Side-chain chemistry of a minibinder against a Solibacillus DUF2691 protein

The site on this target, a DUF2691 domain-containing protein from Solibacillus, posed a mixed chemical problem. Its strands displayed aliphatic and aromatic side chains close to acidic groups and polar loops, so a binder had to cover nonpolar surface while accommodating groups that normally face water.

Target sequence: MRGLSFEIPNQHGRYLYEILEAIDIRAYFWKSEAEEAYYIENNQLDEAMFPQPYTYTGEELYNRISVKDYYVLFTDLKAFKDKLHVQDIATYEEFLNCQCEIVLLIVDSAYVTIYVKDQHVTERIYRKAVQNRYENIVYITDENDLRTTLTSF

Starting binder, a helical protein of 69 residues: SAEVERQIAETAAKIEEVLKSLPEEHRKRFERLKAMYEEFVKDKEHALIYSGVFLLRLRRFYRELKKLQ

The two are predicted to dock like this:
Amino acid sequence: MRGLSFEIPNQHGRYLYEILEAIDIRAYFWKSEAEEAYYIENNQLDEAMFPQPYTYTGEELYNRISVKDYYVLFTDLKAFKDKLHVQDIATYEEFLNCQCEIVLLIVDSAYVTIYVKDQHVTERIYRKAVQNRYENIVYITDENDLRTTLTSF
Amino acid sequence: SAEVERQIAETAAKIEEVLKSLPEEHRKRFERLKAMYEEFVKDKEHALIYSGVFLLRLRRFYRELKKLQ
């Protein structure tokens, strides 16, 4: 069991919050790569949510994703329990061989892929995705996953 | 949002020029992107949001095509 994939609506909202509130966001450090996601202010696109690569505390990430609406084109967020273990990860093999616990990828504003080491966390996200009525919820397994890189492009 | 529309037209023209030298599959990608925008414009209440979204997607698409040249 590698994780989950599903589809969110291709529209503005708080989908990062909706997905991640299934877990204790504050228990992790979150490595952000070059994201394309923008807040909504005055009924138009405003500032970038993640203007440059950075490692957020769980509290910082929670505050960024839980209040204002936004539009996500692309996301690459990686969760670590210890700040000292934060590192770059490009492949599923690298994910398995390091201290990263969660990889969240969003592609084309709608296609969500989540890799998770702790299957209790996988189940919580699955139940949340069902509750939110997301489309095409599928477990990712060794047999059905053809991905060799953990990138959103 | 006359400025956003101008930038959409400008970026689309740059994409058309680059597509001339690339495999046909990339033109199909461009057509799907335009079709997505046609669905977005049905939401008149959020027109400024979605014209901005389309411009961002066009710029990203253009950057990716340029890497293929």
């Amino acid at each position: 069991m590698r994780g989950l994939s599903f589809e969110i609506p291709n529209q503005h909202g708080r989908y990062l919050y909706e997905i991640l509130e299934a877990i204790d966001i504050r228990a992790y450090f979150w490595k952000s790569e070059a994201e394309e996601a923008y807040y909504i202010e005055n009924n138009q696109l405003d500032e970038a949510m993640f203007p440059q690569p950075y490692t957020y505390t769980g509290e910082e990430l929670y505050n960024r994703i839980s209040v204002k609406d936004y539009y996500v084109l692309f996301t690459d967020l990686k969760a670590f329990k210890d700040k000292l273990h934060v590192q770059d990860i490009a492949t599923y093999e690298e994910f398995l061989n390091c201290q990263c616990e969660i990889v969240l990828l969003i592609v084309d504003s709608a296609y969500v892929t989540i890799y998770v080491k702790d299957q209790h966390v996988t189940e919580r996200i699955y139940r949340k995705a069902v509750q939110n009525r997301y489309e095409n919820i599928v477990y990712i397994t060794d047999e059905n996953d053809l991905r060799t890189t953990l990138t959103s492009f | 949002s006359a400025e956003v529309e101008r930038q959409i037209a400008e970026t689309a023209a740059k994409i058309e020029e680059v597509l001339k030298s690339l495999p046909e599959e990339h033109r199909k990608r461009f057509e799907r992107l335009k079709a997505m925008y046609e669905e977005f414009v049905k939401d008149k209440e959020h027109a400024l949001i979605y014209s901005g979204v389309f411009l961002l997607r066009l710029r990203r698409f253009y950057r990716e095509l340029k890497k293929l040249q």

All structures and effects on binding described here were computed, not measured in a laboratory. Each design was made from the best one so far, called the template, and compared with it.

1. V53A/R60G shortened two side chains on the binder's third helix. Val53 had rested on target Leu45 and Tyr71, while Arg60 had paired with target Glu36 and touched Phe74. Predicted affinity decreased sharply. No reliable pose emerged, so lost packing, a lost salt bridge and a helix loosened by glycine all remained possible causes.

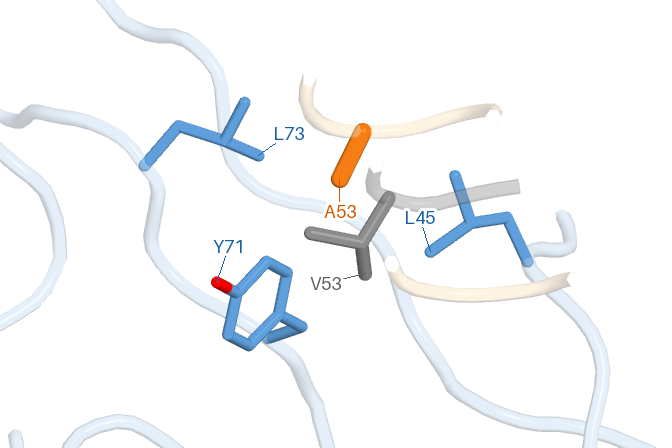
V53A near target Leu45, Tyr71 and Leu73, with the old side chain gray, the new one orange and target residues blue. The close-ups each come from a single predicted structure, whose polar contacts are dashed; a bond that most other predictions lack is treated as absent in the text.

2. R29I/V53K replaced binder Arg29, which grazed target Phe153 from the second helix, and Val53, which lay against target Leu45 and Tyr71. This design was predicted to bind far more weakly and could not be placed with confidence. Burying lysine's charge in a nonpolar patch was a plausible cause, although the mutations were not separated.

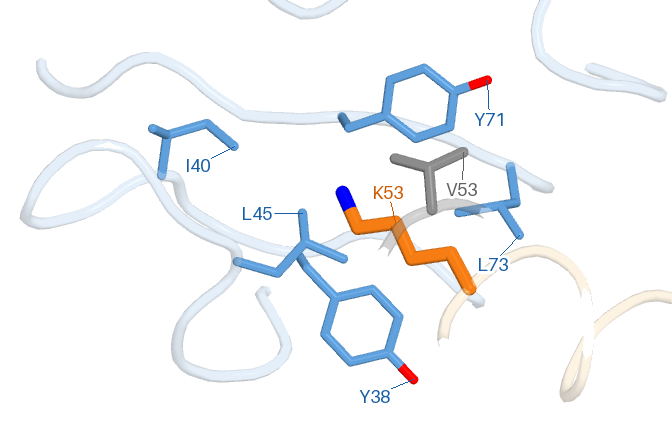
V53K laid onto the template's pose, among target Tyr38, Ile40, Leu45, Tyr71 and Leu73.

3. G52Q/V53G altered binder Gly52, which scarcely reached target Leu45, and its neighbor Val53, seated on target Leu45 and Tyr71. The predicted effect was strongly positive, and this design became the template. Gln52 lay along target Leu45 and hydrogen-bonded to its backbone, Gly53 made only faint contact, and binder Arg29 gained a salt bridge to target Asp108. Glycine may have let the helix settle differently while glutamine took over the Leu45 contact, but neither could be credited alone.

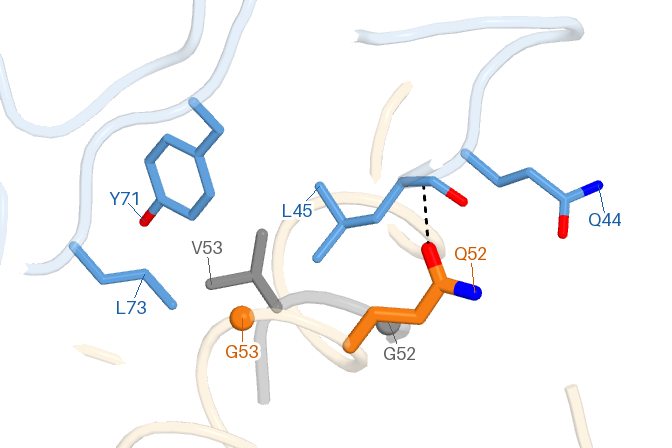
G52Q/V53G beside target Gln44, Leu45, Tyr71 and Leu73.

4. Y50R/R60W changed two third-helix residues. Tyr50 had contacted target Gln11, His12 and Tyr71, and Arg60 had engaged target Glu36, Phe74 and Ser152. The pair was predicted to weaken binding greatly. With no trustworthy pose, the explanation stayed tentative: arginine may have replaced the ring poorly, and tryptophan offered no charge to the target's acid.

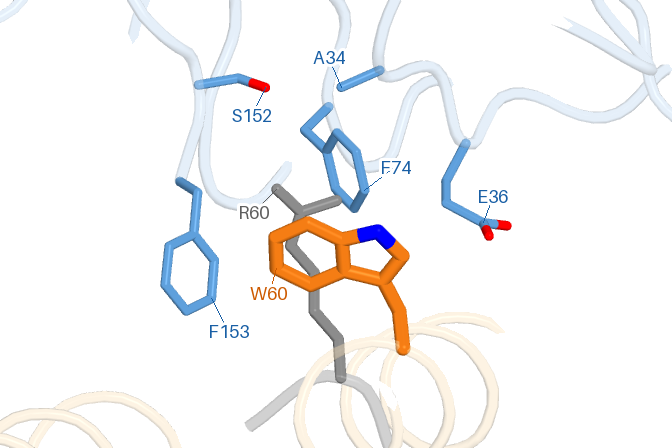
R60W near target Glu36, Phe74, Ser152 and Phe153.

5. I49S put a small polar residue early in the third helix, where Ile49 had touched target His12, Ile40, Asn43, Gln44 and Tyr71. The mutation was expected to reduce affinity. Ser49 hydrogen-bonded to target His12 and, backbone to backbone, to Asn43, but no longer reached Ile40 or Tyr71. The new bonds apparently did not repay the lost nonpolar packing.

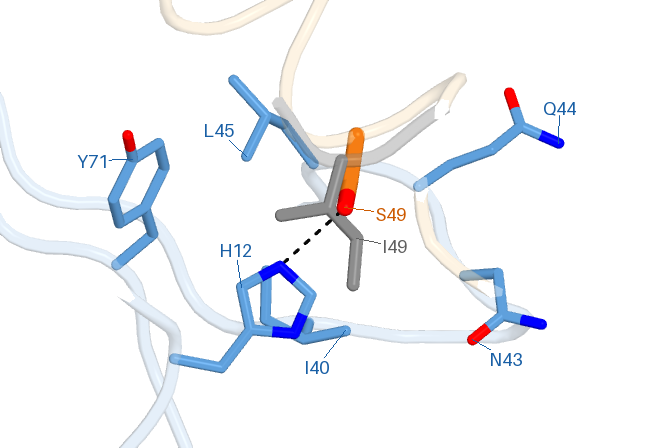
I49S among target His12, Ile40, Asn43, Gln44 and Tyr71.

6. R29N/Q52H replaced binder Arg29, the partner of target Asp108, and Gln52, which bonded to the backbone of target Leu45. Predicted affinity was essentially unchanged, and the template was kept. Asn29 made no steady contact, and His52 touched target Leu45 without the hydrogen bond. Binder Arg57 formed a salt bridge with target Asp108, perhaps compensating for the one lost.

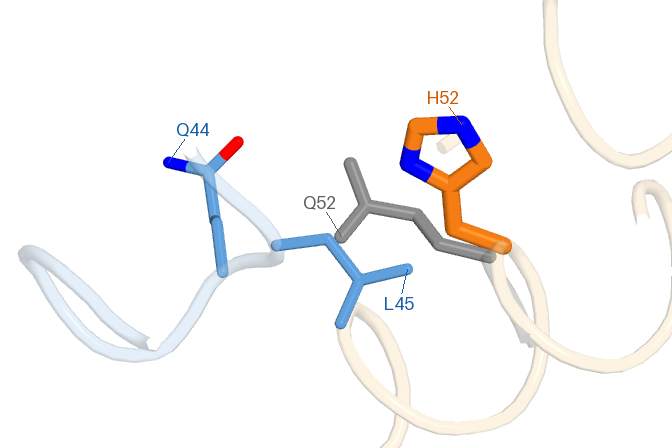
Q52H beside target Gln44 and Leu45.

7. I49V trimmed one carbon from binder Ile49, which sat among target His12, Ile40, Asn43, Gln44 and Tyr71. The predicted effect was neutral, and the mutation was not retained. Val49 kept all these contacts except His12. Set against serine, this suggested that nonpolar character mattered more here than exact size.

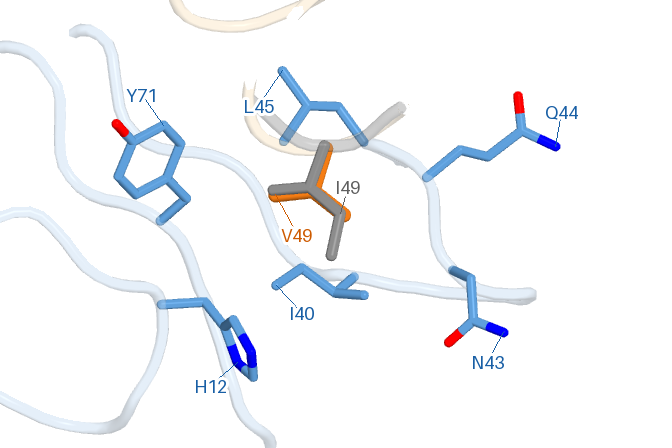
I49V among target His12, Ile40, Asn43, Gln44 and Tyr71.

8. Y50L removed the binder ring that lay against target Gln11, His12 and Tyr71. The design was predicted to bind more weakly. Leu50 reached only target Tyr71, while binder His46 and Arg29 lost their respective contacts with target His12 and Asp108. Leucine was probably too short to span both the strand and the neighboring loop.

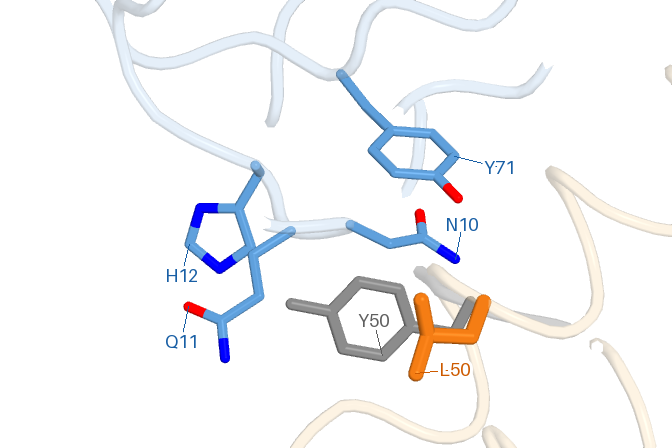
Y50L near target Asn10, Gln11, His12 and Tyr71.

9. R60V/E64L made the far end of the third helix more nonpolar. Arg60 had contacted target Glu36, Phe74 and Ser152, and Glu64 had leaned on target Phe153. Predicted affinity decreased. Both new side chains touched the target, but its Glu36 lost salt bridges to binder positions 60 and 63. Nonpolar contact seemed a poor substitute for pairing that charge.

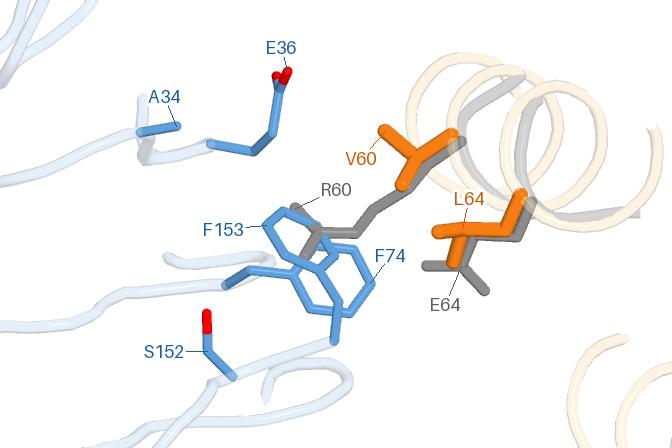
R60V/E64L near target Glu36, Phe74, Ser152 and Phe153.

10. L48F/E64K changed opposite ends of the third helix, where Leu48 had touched target Gln44 and Glu64 had touched target Phe153. The predicted effect was negative. Both replacements kept the same partners, and binder Gln52 added a contact with target Gln44, so the contacts did not explain the result.

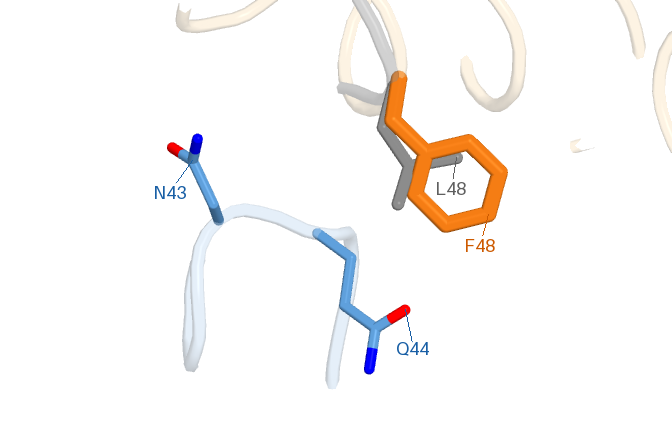
L48F beside target Asn43 and Gln44.

11. G53D/R57E introduced two acids into the third helix. Gly53 had lightly brushed target Leu45, Tyr71 and Leu73, while Arg57 had hydrogen-bonded to target Tyr71 and Ser109 and touched Leu73 and Asp108. The mutations were expected to reduce affinity severely, and no dependable pose was found. Charge buried at position 53, repulsion from target Asp108, or both could have been responsible.

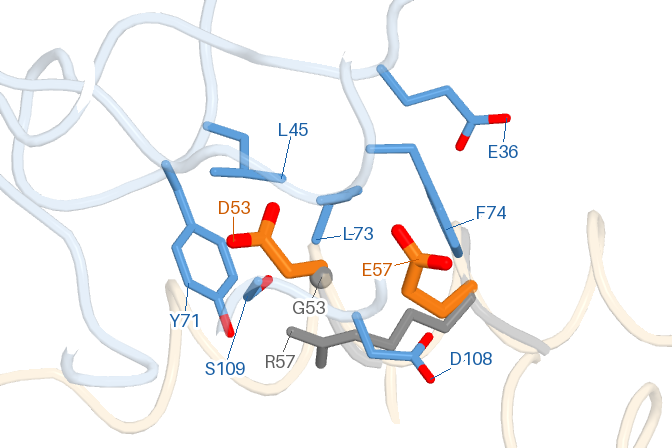
G53D/R57E laid onto the template's pose, near target Leu45, Tyr71, Leu73, Asp108 and Ser109.

12. R57I exchanged that same binder arginine, with its bonds to target Tyr71 and Ser109 and its contacts with Leu73 and Asp108, for a branched hydrocarbon. The design was predicted to bind more tightly and became the template. Ile57 lay against target Leu73, Phe74 and Asp108, and binder Arg32 gained a hydrogen bond to target Tyr111. Despite the nearby acid, this position apparently gained more from covering nonpolar surface than from a positive charge.

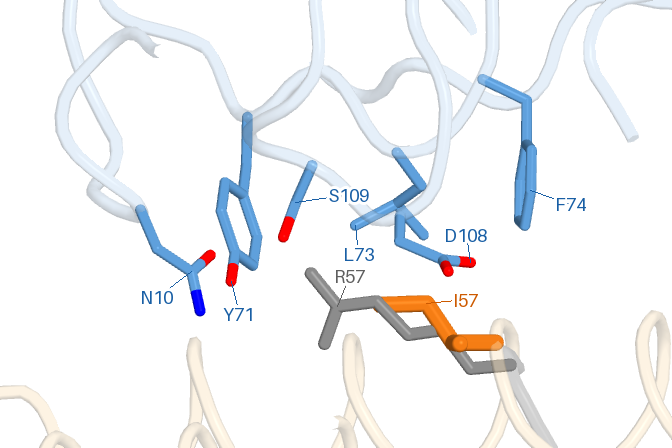
R57I among target Tyr71, Leu73, Phe74, Asp108 and Ser109.

13. R29K/I49L made two conservative exchanges. Binder Arg29 had paired with target Asp108 and touched Phe153, and Ile49 had occupied the patch around target Ile40. Predicted affinity held about level, so the template stood. Lys29 preserved the salt bridge, and Leu49 covered much the same patch plus target Leu45, which likely explained the tolerance.

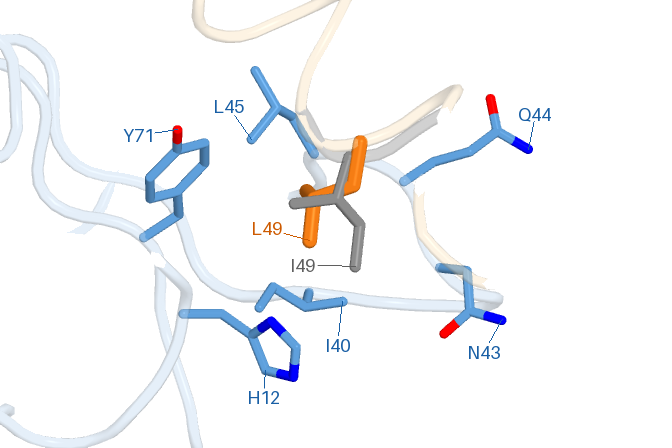
I49L among target His12, Ile40, Asn43, Gln44, Leu45 and Tyr71.

14. L33Y/F40H changed the second helix, where Leu33 had touched target Asp108 and Phe40 had touched target Asn10. The pair was predicted to strengthen binding and was carried forward as the template. Tyr33 and His40 kept those contacts and added hydrogen bonds, to Asp108 and to the Asn10 backbone respectively. Rings bearing polar groups plausibly suited these polar loops, although the share of each mutation was unknown.

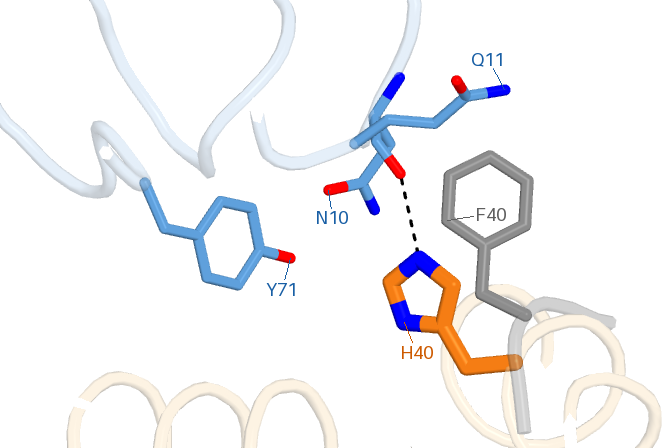
F40H near target Asn10, Gln11 and Tyr71.

15. I49L/Y50M altered adjacent binder residues. Ile49 had contacted target His12, Ile40, Asn43 and Gln44, while Tyr50 had touched target Gln11, His12 and Tyr71 and bonded to the His12 backbone. Predicted affinity decreased. Leu49 still filled its patch, but Met50 reached only target Asn10 and Tyr71, and binder His46 lost target His12. Designs 8 and 13 pointed to the missing tyrosine as the likelier cause.

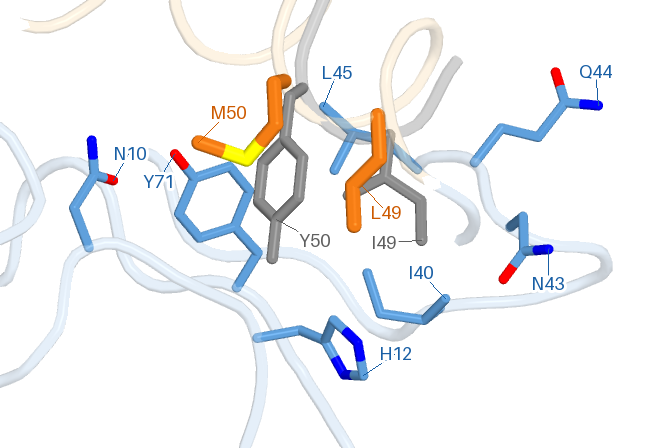
I49L/Y50M near target Asn10, His12, Ile40, Gln44, Leu45 and Tyr71.

16. L48P/I49L replaced binder Leu48, which rested on target Gln44, and Ile49, which touched target His12, Ile40, Asn43 and Gln44. The design was predicted to bind about as tightly as the template and did not replace it. Pro48 only skimmed target Asn43 and Gln44, while Leu49 kept isoleucine's contacts and added target Tyr71. Proline was probably tolerated because it lay near the start of the helix, where its missing amide hydrogen matters little.

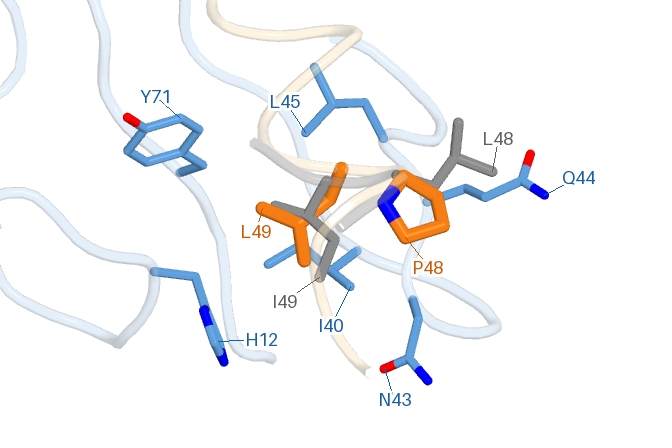
L48P/I49L near target His12, Ile40, Asn43, Gln44 and Tyr71.

The best of the series was design 14, which carried L33Y/F40H/G52Q/V53G/R57I and was predicted to bind far more tightly than the starting binder.

Final sequence: SAEVERQIAETAAKIEEVLKSLPEEHRKRFERYKAMYEEHVKDKEHALIYSQGFLLILRRFYRELKKLQ

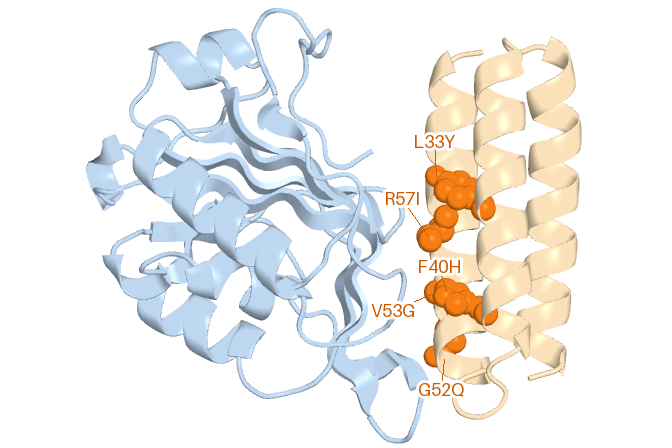
The final complex, with the target pale blue, the binder pale orange and side chains that differ from the start as orange spheres.

The predictions favored a binder whose third helix carried most of the interface. They called for an aliphatic residue at position 49 against target Ile40, tyrosine at 50 reaching the target's His12 loop, and isoleucine at 57 over target Leu73 and Phe74. Binder Leu56 also covered the strands but was never varied. Glutamine at 52 and glycine at 53 were favored as a pair. Arginine was preferred at 60, near target Glu36 and Phe74, although it was never changed alone and binder Arg63 supplied the Glu36 salt bridge in the final model.

On the second helix, the predictions favored Tyr33 and His40 together, offering hydrogen bonds to target Asp108 and Asn10, while position 29 was more permissive. They argued against serine at 49 and against leucine or methionine at 50. On the evidence of combined mutations only, they also disfavored a charge at 53, an acid at 57, the loss of Arg60 and the L48F/E64K pair.